# A helical minibinder against Bacteroidia acylphosphatase

Target, an acylphosphatase from Bacteroidia: MIQNEIKVTGRVQGVGFRFFTEHNAKLLNIKGWVKNTRDGGVLAIAQGSSENMKLFLEKLRTGPPLSRVDKLDVVRNNVLEEFSNFRIEF

Starting binder, 92 residues: MSIEELEKELRELQVEYIEMLKSGKASNEELKEIKKKILDVYVKIARYLDKERGKNKEAEEESDRFADKFWEFMGAGSQGDYERAERIVRGE

Predicted starting complex, target first:
Amino acid sequence: MIQNEIKVTGRVQGVGFRFFTEHNAKLLNIKGWVKNTRDGGVLAIAQGSSENMKLFLEKLRTGPPLSRVDKLDVVRNNVLEEFSNFRIEF
Amino acid sequence: MSIEELEKELRELQVEYIEMLKSGKASNEELKEIKKKILDVYVKIARYLDKERGKNKEAEEESDRFADKFWEFMGAGSQGDYERAERIVRGE
């Protein structure tokens, strides 16, 4: 099990990105959370298997229709807390 | 095709998809096919709403709500939660 902090930059707010992220996280058994940031981006914390994390990141790189993902910054960090679900933070 | 006709088509497809989930008899290929049709119609509506975003704050909020509700619907459907999917469609 690994954990990534993921920052998505681009045209990513107002296009259903958070629900798209939650949808794909649940399909891939990824735990954590996602939120909009004040700078217009999306921030996620994701925990899961290495293989499912790779697939999850590919989904976020694509994004939902009408999004434009300019940058996907991924930082591996230590798992200090295991999440039990994936949820949207507001 | 007008925006009103597209919205009607989307709702009809969403209802059809919900009925397929309820029946439990639709194949995986049939479910994939209807989801693709739903997505195609959604994109047309979303593009229309996206063009309206620059006109005022209300148009921006409508576009955002439409996108959020749509992807919430897709998530519910993929989990087999047809009751939640139906509630989302009725709330429009």
């Amino acid at each position: 099990m690994i954990q990534n902090e993921i920052k998505v930059t681009g045209r990513v707010q107002g296009v259903g990105f958070r629900f798209f992220t939650e949808h794909n996280a649940k399909l891939l058994n990824i735990k954590g959370w996602v939120k909009n940031t004040r700078d217009g981006g999306v921030l996620a914390i994701a925990q899961g298997s290495s293989e499912n994390m790779k697939l999850f990141l590919e989904k976020l790189r694509t994004g939902p229709p009408l999004s434009r993902v300019d940058k996907l910054d991924v930082v591996r960090n230590n798992v200090l807390e295991e999440f039990s679900n994936f949820r949207i933070e507001f | 095709m007008s925006i009103e006709e597209l919205e009607k088509e989307l709702r009809e497809l969403q209802v059809e998809y919900i009925e397929m989930l309820k029946s439990g008899k639709a194949s995986n290929e049939e479910l994939k096919e209807i989801k693709k049709k739903i997505l195609d119609v959604y994109v047309k509506i979303a593009r229309y709403l996206d063009k309206e975003r620059g006109k005022n704050k209300e148009a921006e909020e409508e576009s955002d709500r439409f996108a959020d509700k749509f992807w919430e619907f897709m998530g519910a459907g993929s989990q087999g939660d047809y009751e939640r999917a139906e509630r989302i469609v009725r709330g429009e």

The target site comprises a helical face bearing R18, F19, F20, H23, K26 and L27, a strand bearing R11, and loops spanning Q13 to G16 and P64 to L66. The binder meets it mainly with helices 2 and 3.

All structures and effects on binding here are computed, not measured. Each trial mutates the best design so far, called the template, and is compared with it. Mutations are always in the binder.

## The edges at target H23 and P65

Problem, trial 1: Does M74Q, in helix 3, weaken predicted binding?

Solution: No, it strengthens it. Glutamine only grazes target H23, as methionine did, but binder S78 gains a hydrogen bond to that histidine. A polar neighbour may help this pairing form. M74Q enters the template.

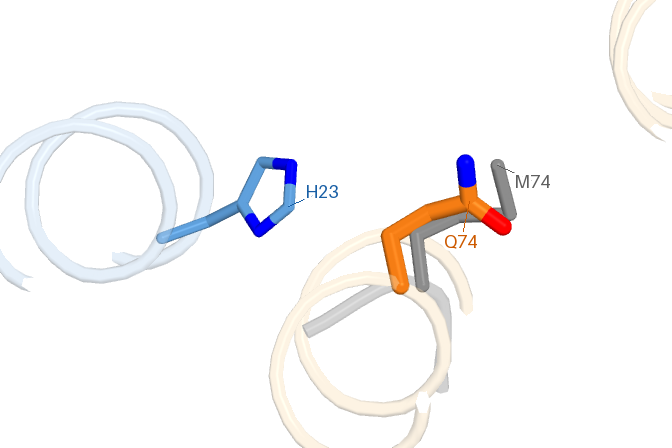
M74Q beside target H23, with the old side chain gray, the new one orange and target residues blue. These views use one predicted model apiece and draw its polar contacts as dashes; the text follows the consensus of the predictions, so the two can differ.

Problem, trial 2: Would you expect V15K in helix 1, with L39E and D40K in helix 2, to loosen the binder's hold?

Solution: No, the predicted hold tightens. Binder L39 hardly reached target P65, whereas E39 rests against it, plausibly through its methylene groups. Binder positions 15 and 40 make no lasting target contact before or after. The credit cannot be divided, and all three mutations are kept.

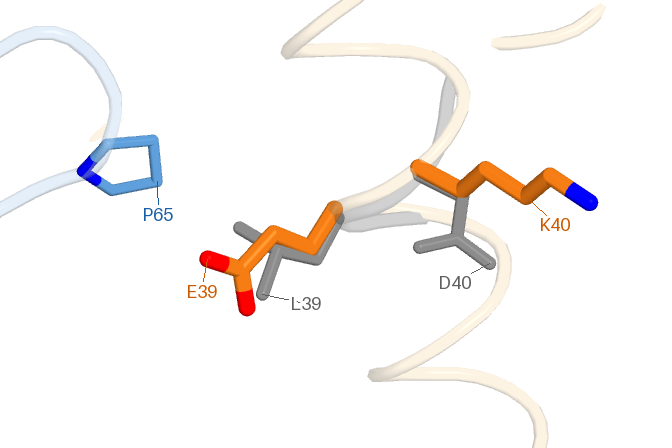
L39E and D40K, with target P65.

## Helix 2 and the R11 side

Problem, trial 3: Does E52K, in helix 2, weaken or strengthen binding?

Solution: It weakens predicted binding. Neither side chain engages the target, and the one change in contacts is a gain, binder Y42 settling against target P65. That does not explain the loss, and the template stays.

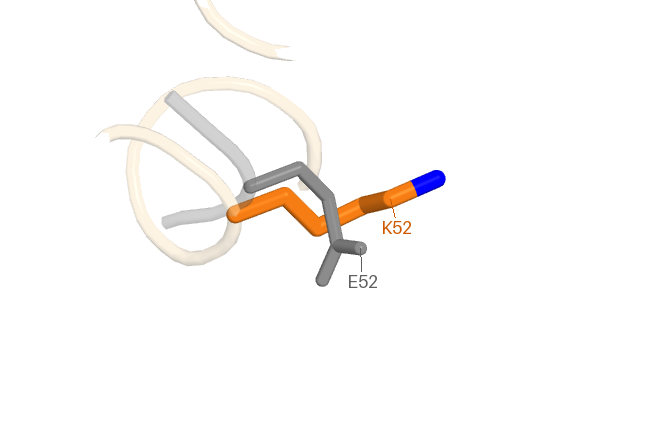
E52K, with no target residue near enough to draw.

Problem, trial 4: Quick check on L49K, in helix 2: predicted gain, loss or wash?

Solution: A large loss. Position 49 stays clear of the target, yet binder W71 and S78 both lose target H23, and binder Q79 no longer lies against target K26. In this background, trading leucine for a charge may shift how the binder's helices sit together. The mutation is dropped.

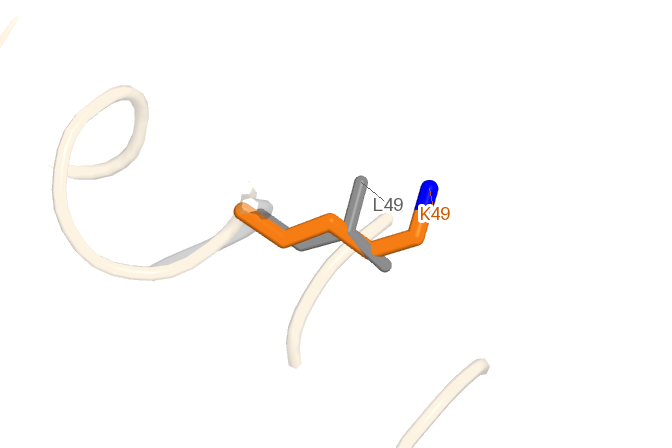
L49K, with no target residue within drawing range.

Problem, trial 5: Do E39Q and D50H in helix 2, with R53M in the following loop, weaken predicted binding?

Solution: Yes, severely. In the template, binder E39 touches target P65, and D50 forms a salt bridge with target R11, close to the binder's like-charged R53. The variant cannot be placed reliably, so its contacts are unknown. Losing the acid opposite R11 is a plausible cause, but the mutations are not separated. None is kept.

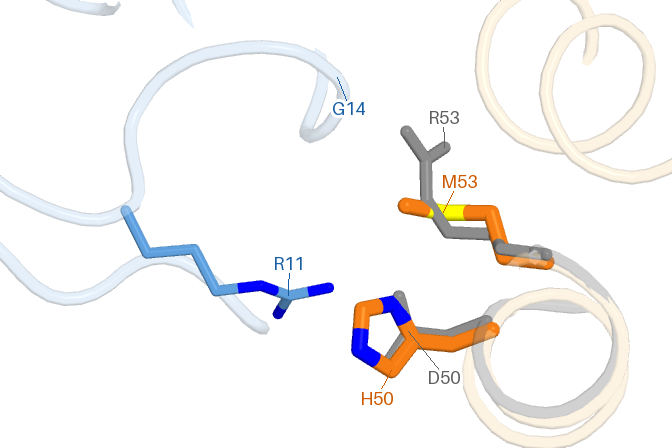
D50H and R53M near target R11 and G14, with the variant laid onto the earlier design's pose.

## Helix 3 along the target's helical face

Problem, trial 6: Would you expect W71Y, in helix 3, to loosen the hold?

Solution: Yes, the predicted hold loosens drastically. Binder W71 nestles among target G16, F19, F20, H23, P64 and P65, while the tyrosine variant has no dependable placement. A single ring with a hydroxyl probably cannot fill this largely nonpolar pocket as the broader indole does. W71 stays.

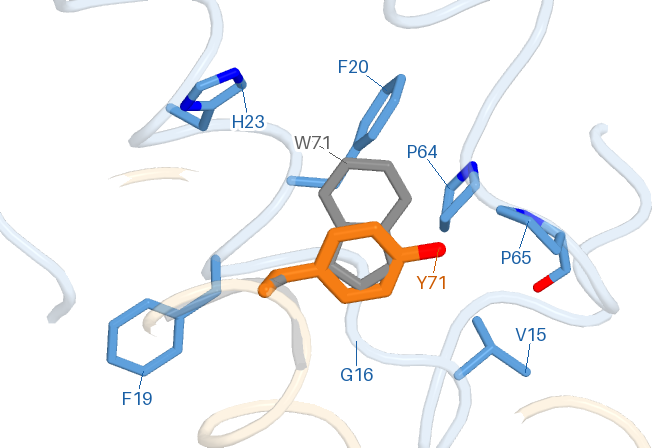
W71Y among target V15, G16, F19, F20, H23, P64 and P65.

Problem, trial 7: Does Q79L, in helix 3, weaken or strengthen binding?

Solution: It greatly weakens predicted binding. Binder Q79 both leans on target K26 and hydrogen-bonds to it. Leucine keeps the touch but has no side-chain oxygen to accept the bond. Binder W71 and S78 also lose target H23, suggesting that the glutamine steadies this whole edge. Q79 is retained.

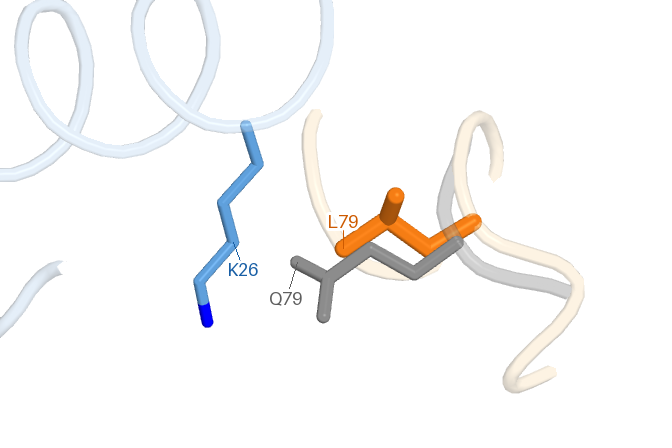
Q79L next to target K26.

Problem, trial 8: A67Q, in helix 3: predicted gain, loss or wash?

Solution: About a wash. Both side chains lie against target V15. Binder Y42 picks up target P65 and D50 picks up target L66, while binder E39 loses P65. The interface seems to absorb the longer side chain by rearranging, and the template keeps alanine.

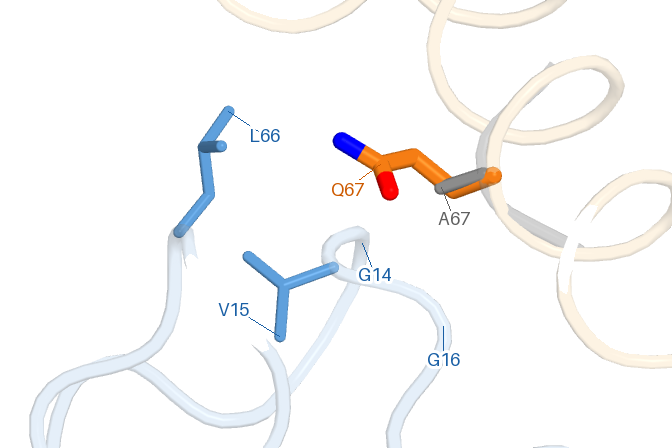
A67Q with target G14, V15, G16 and L66.

Problem, trial 9: Does E72A, in helix 3, weaken predicted binding?

Solution: Yes, it does. Alanine still touches target F19, as glutamate did, but a methyl group probably covers less of the ring. The lost negative charge may also matter on this basic face. E72 stays.

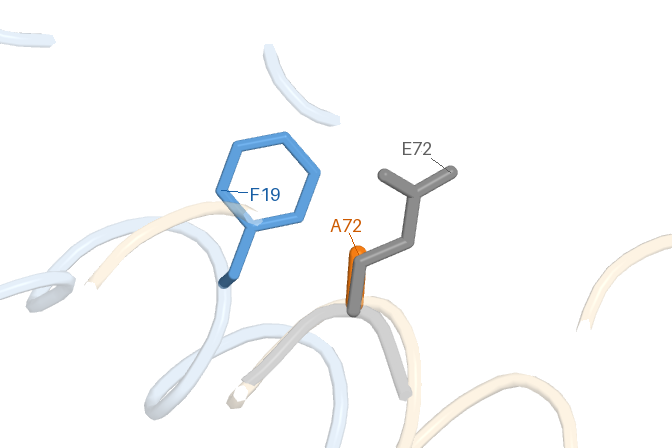
E72A against target F19.

## Positions outside the contact patch

Problem, trial 10: Would you expect L49K and E52K in helix 2, with F70Y in helix 3, to loosen the hold?

Solution: No, it is predicted to tighten, even though each lysine was unfavorable alone. None of these positions holds a steady target contact before or after, so contacts offer no explanation. Y70 may compensate within the binder, or the lysines may behave differently as a pair; no trial distinguishes these possibilities. All three join the template.

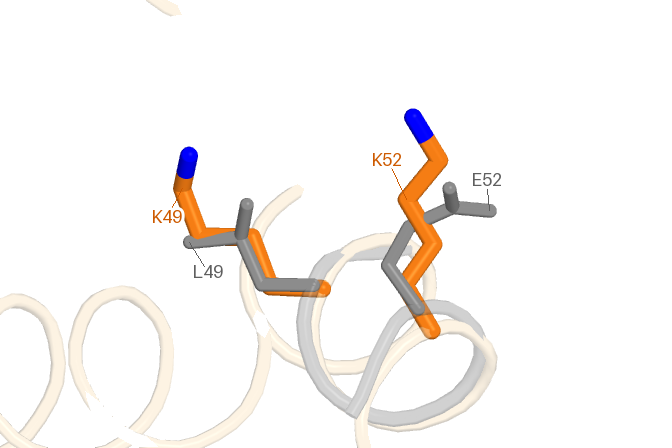
L49K and E52K, with no target residue close enough to show.

Problem, trial 11: Does G54S, in the loop after helix 2, weaken or strengthen binding?

Solution: It weakens predicted binding sharply. Neither residue engages the target, so the cause may be internal: glycine allows backbone angles that serine adopts less easily, and this turn may need them. G54 remains.

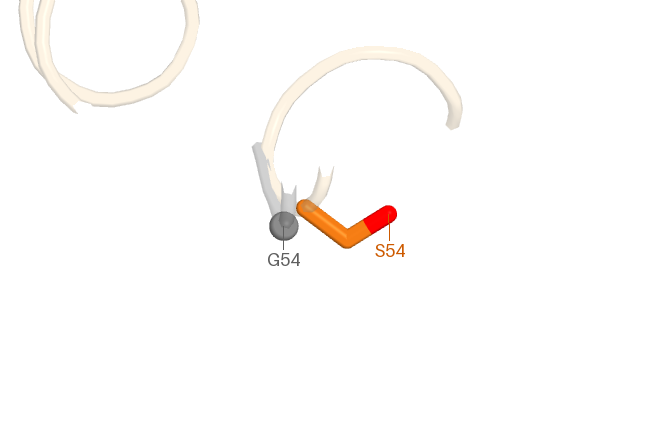
G54S, with no target residue near enough to appear.

Problem, trial 12: What is the prediction for G77A, in helix 3: gain, loss or wash?

Solution: Roughly a wash. Neither glycine nor alanine makes a lasting target contact. Alanine generally suits a helix, but the added methyl brings no clear benefit here, and the template is unchanged.

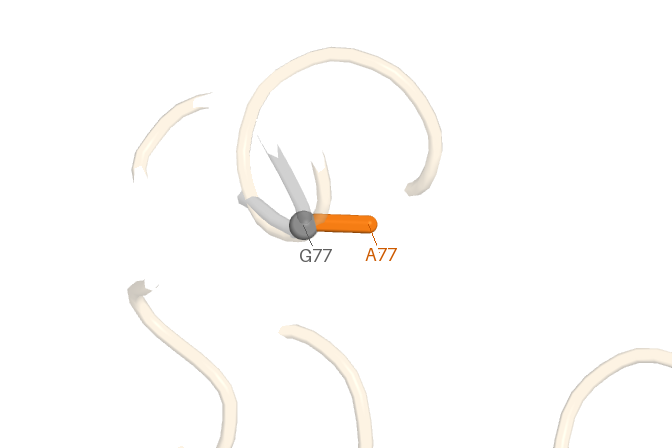
G77A, with no target residue in drawing range.

## The side chains facing target H23, R11, R18 and F19

Problem, trial 13: Does Q74N, in helix 3, weaken predicted binding?

Solution: Yes, heavily. Binder Q74 only brushes target H23, yet the asparagine variant yields no trustworthy complex. Both carry an amide, so polarity alone is not enough. Asparagine is shorter and less suited to helices than glutamine or the original methionine, which may explain the result. Q74 stays.

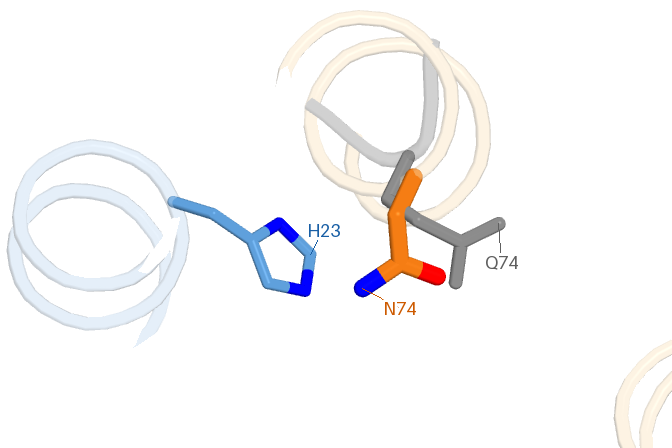
Q74N near target H23, with the variant superposed on the earlier design's pose.

Problem, trial 14: Would you expect D50W in helix 2, R53T in the loop and D68T in helix 3 to loosen the hold?

Solution: Yes, the predicted hold is far looser, and the binder's position becomes uncertain. The mutations remove the acids of two salt bridges, binder D50 to target R11 and binder D68 to target R18, along with the arginine near R11. Lost charge pairing is a likely cause, though tryptophan's bulk could contribute. The set is discarded.

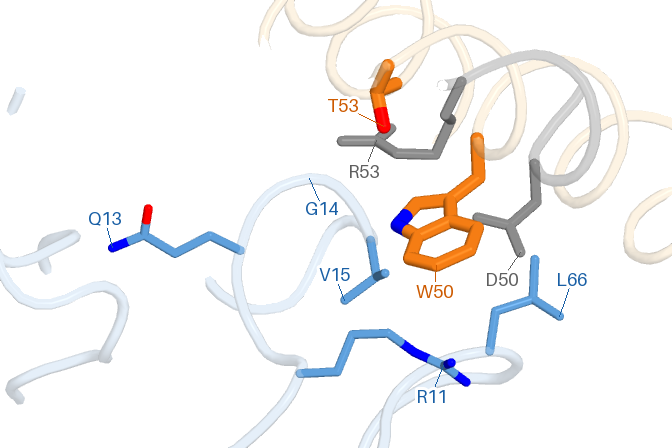
D50W and R53T with target R11, Q13, G14, V15 and L66.

Problem, trial 15: Does E72W, in helix 3, weaken or strengthen binding?

Solution: It weakens predicted binding substantially. Binder E72 lies on target F19, but with tryptophan no credible arrangement emerges. Since alanine also fares worse, the position seems to prefer glutamate's flexible reach, its charge, or both. E72 is kept.

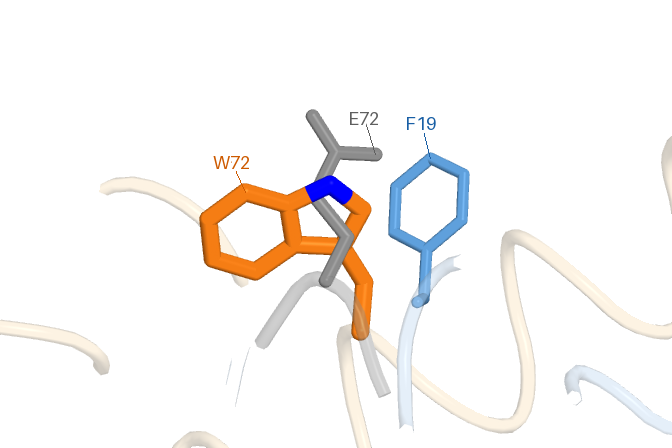
E72W beside target F19.

Problem, trial 16: Quick check on D68K, in helix 3: predicted gain, loss or wash?

Solution: A large loss. Lysine still touches target F19, but replaces the aspartate's salt bridge to target R18 with a like charge. Binder D64 pairs with R18 instead, and binder R53 reaches target G14. Meanwhile, binder A46, A67 and W71 lose target L66, V15 and G16, respectively. The substitute bridge appears to come at the cost of a snug fit, and D68 stays.

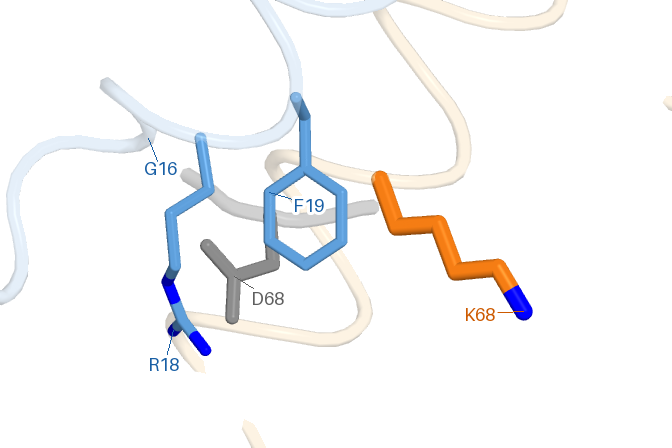
D68K with target G16, R18 and F19.

## The loops at target G14 and L66

Problem, trial 17: Do A46R and R47Q in helix 2, with D64Y in helix 3, weaken predicted binding?

Solution: Yes, markedly. In the template, binder A46 and R47 sit against target L66, and binder D64 against target G14. The variant has no reliable docked position. Arginine or tyrosine may crowd these loops, but no single mutation can be blamed. None is carried forward.

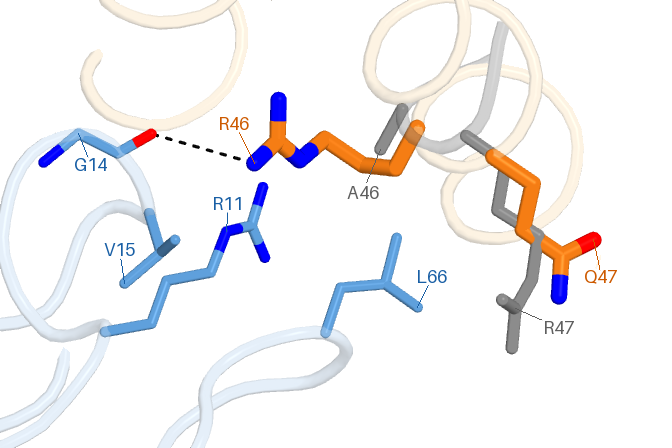
A46R and R47Q near target R11, G14, V15 and L66.

Problem, trial 18: Would you expect D64E, in helix 3, to loosen the hold?

Solution: No, the predicted hold tightens. Both acids rest on target G14, so the contacts do not reveal why. Glutamate keeps the charge, reaches further and favors a helix more than aspartate does, which may improve the fit. D64E enters the template.

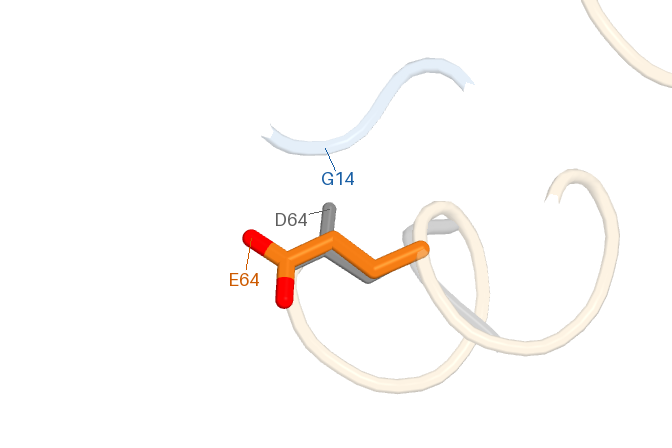
D64E against target G14.

## The resulting complex

The best design comes from trial 18 and carries V15K, L39E, D40K, L49K, E52K, D64E, F70Y and M74Q. Its interface is modelled with confidence, and its predicted binding is far better than the starting binder's.

Final binder: MSIEELEKELRELQKEYIEMLKSGKASNEELKEIKKKIEKVYVKIARYKDKKRGKNKEAEEESERFADKYWEFQGAGSQGDYERAERIVRGE

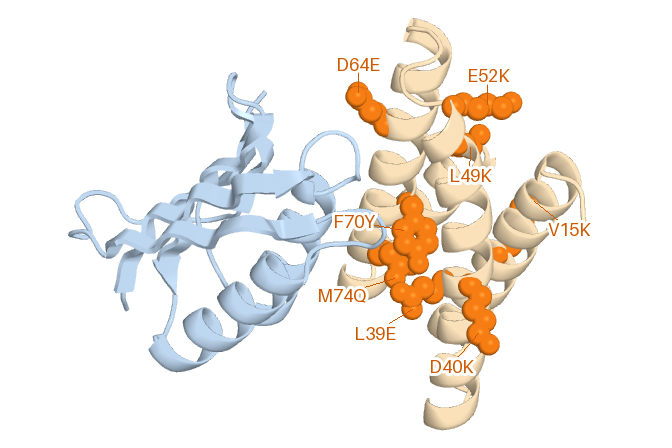
The whole final complex, target pale blue and binder pale orange, with side chains that differ from the start as orange spheres.

## What this target wants

The predictions favor a tryptophan at binder position 71, filling the pocket between target F19, F20, H23 and the P64–P65 loop. Around it, binder Y42 and V43 cover target P65, A46 meets target L66, and A67 meets target V15, where glutamine is also tolerated.

They favor acids around this core: binder D68 opposite target R18, E72 on target F19, E64 on target G14 and, on evidence from combined mutations only, D50 opposite target R11. At the polar edge, they favor binder Q74 and S78 by target H23, and Q79 against target K26.

The changes to avoid, by these predictions, are tyrosine at binder position 71, a positive charge at 68, alanine or tryptophan at 72, asparagine at 74, leucine at 79 and serine in place of loop G54. Positions away from the target matter too: K49 and K52 are favored together with Y70, but neither is favored alone.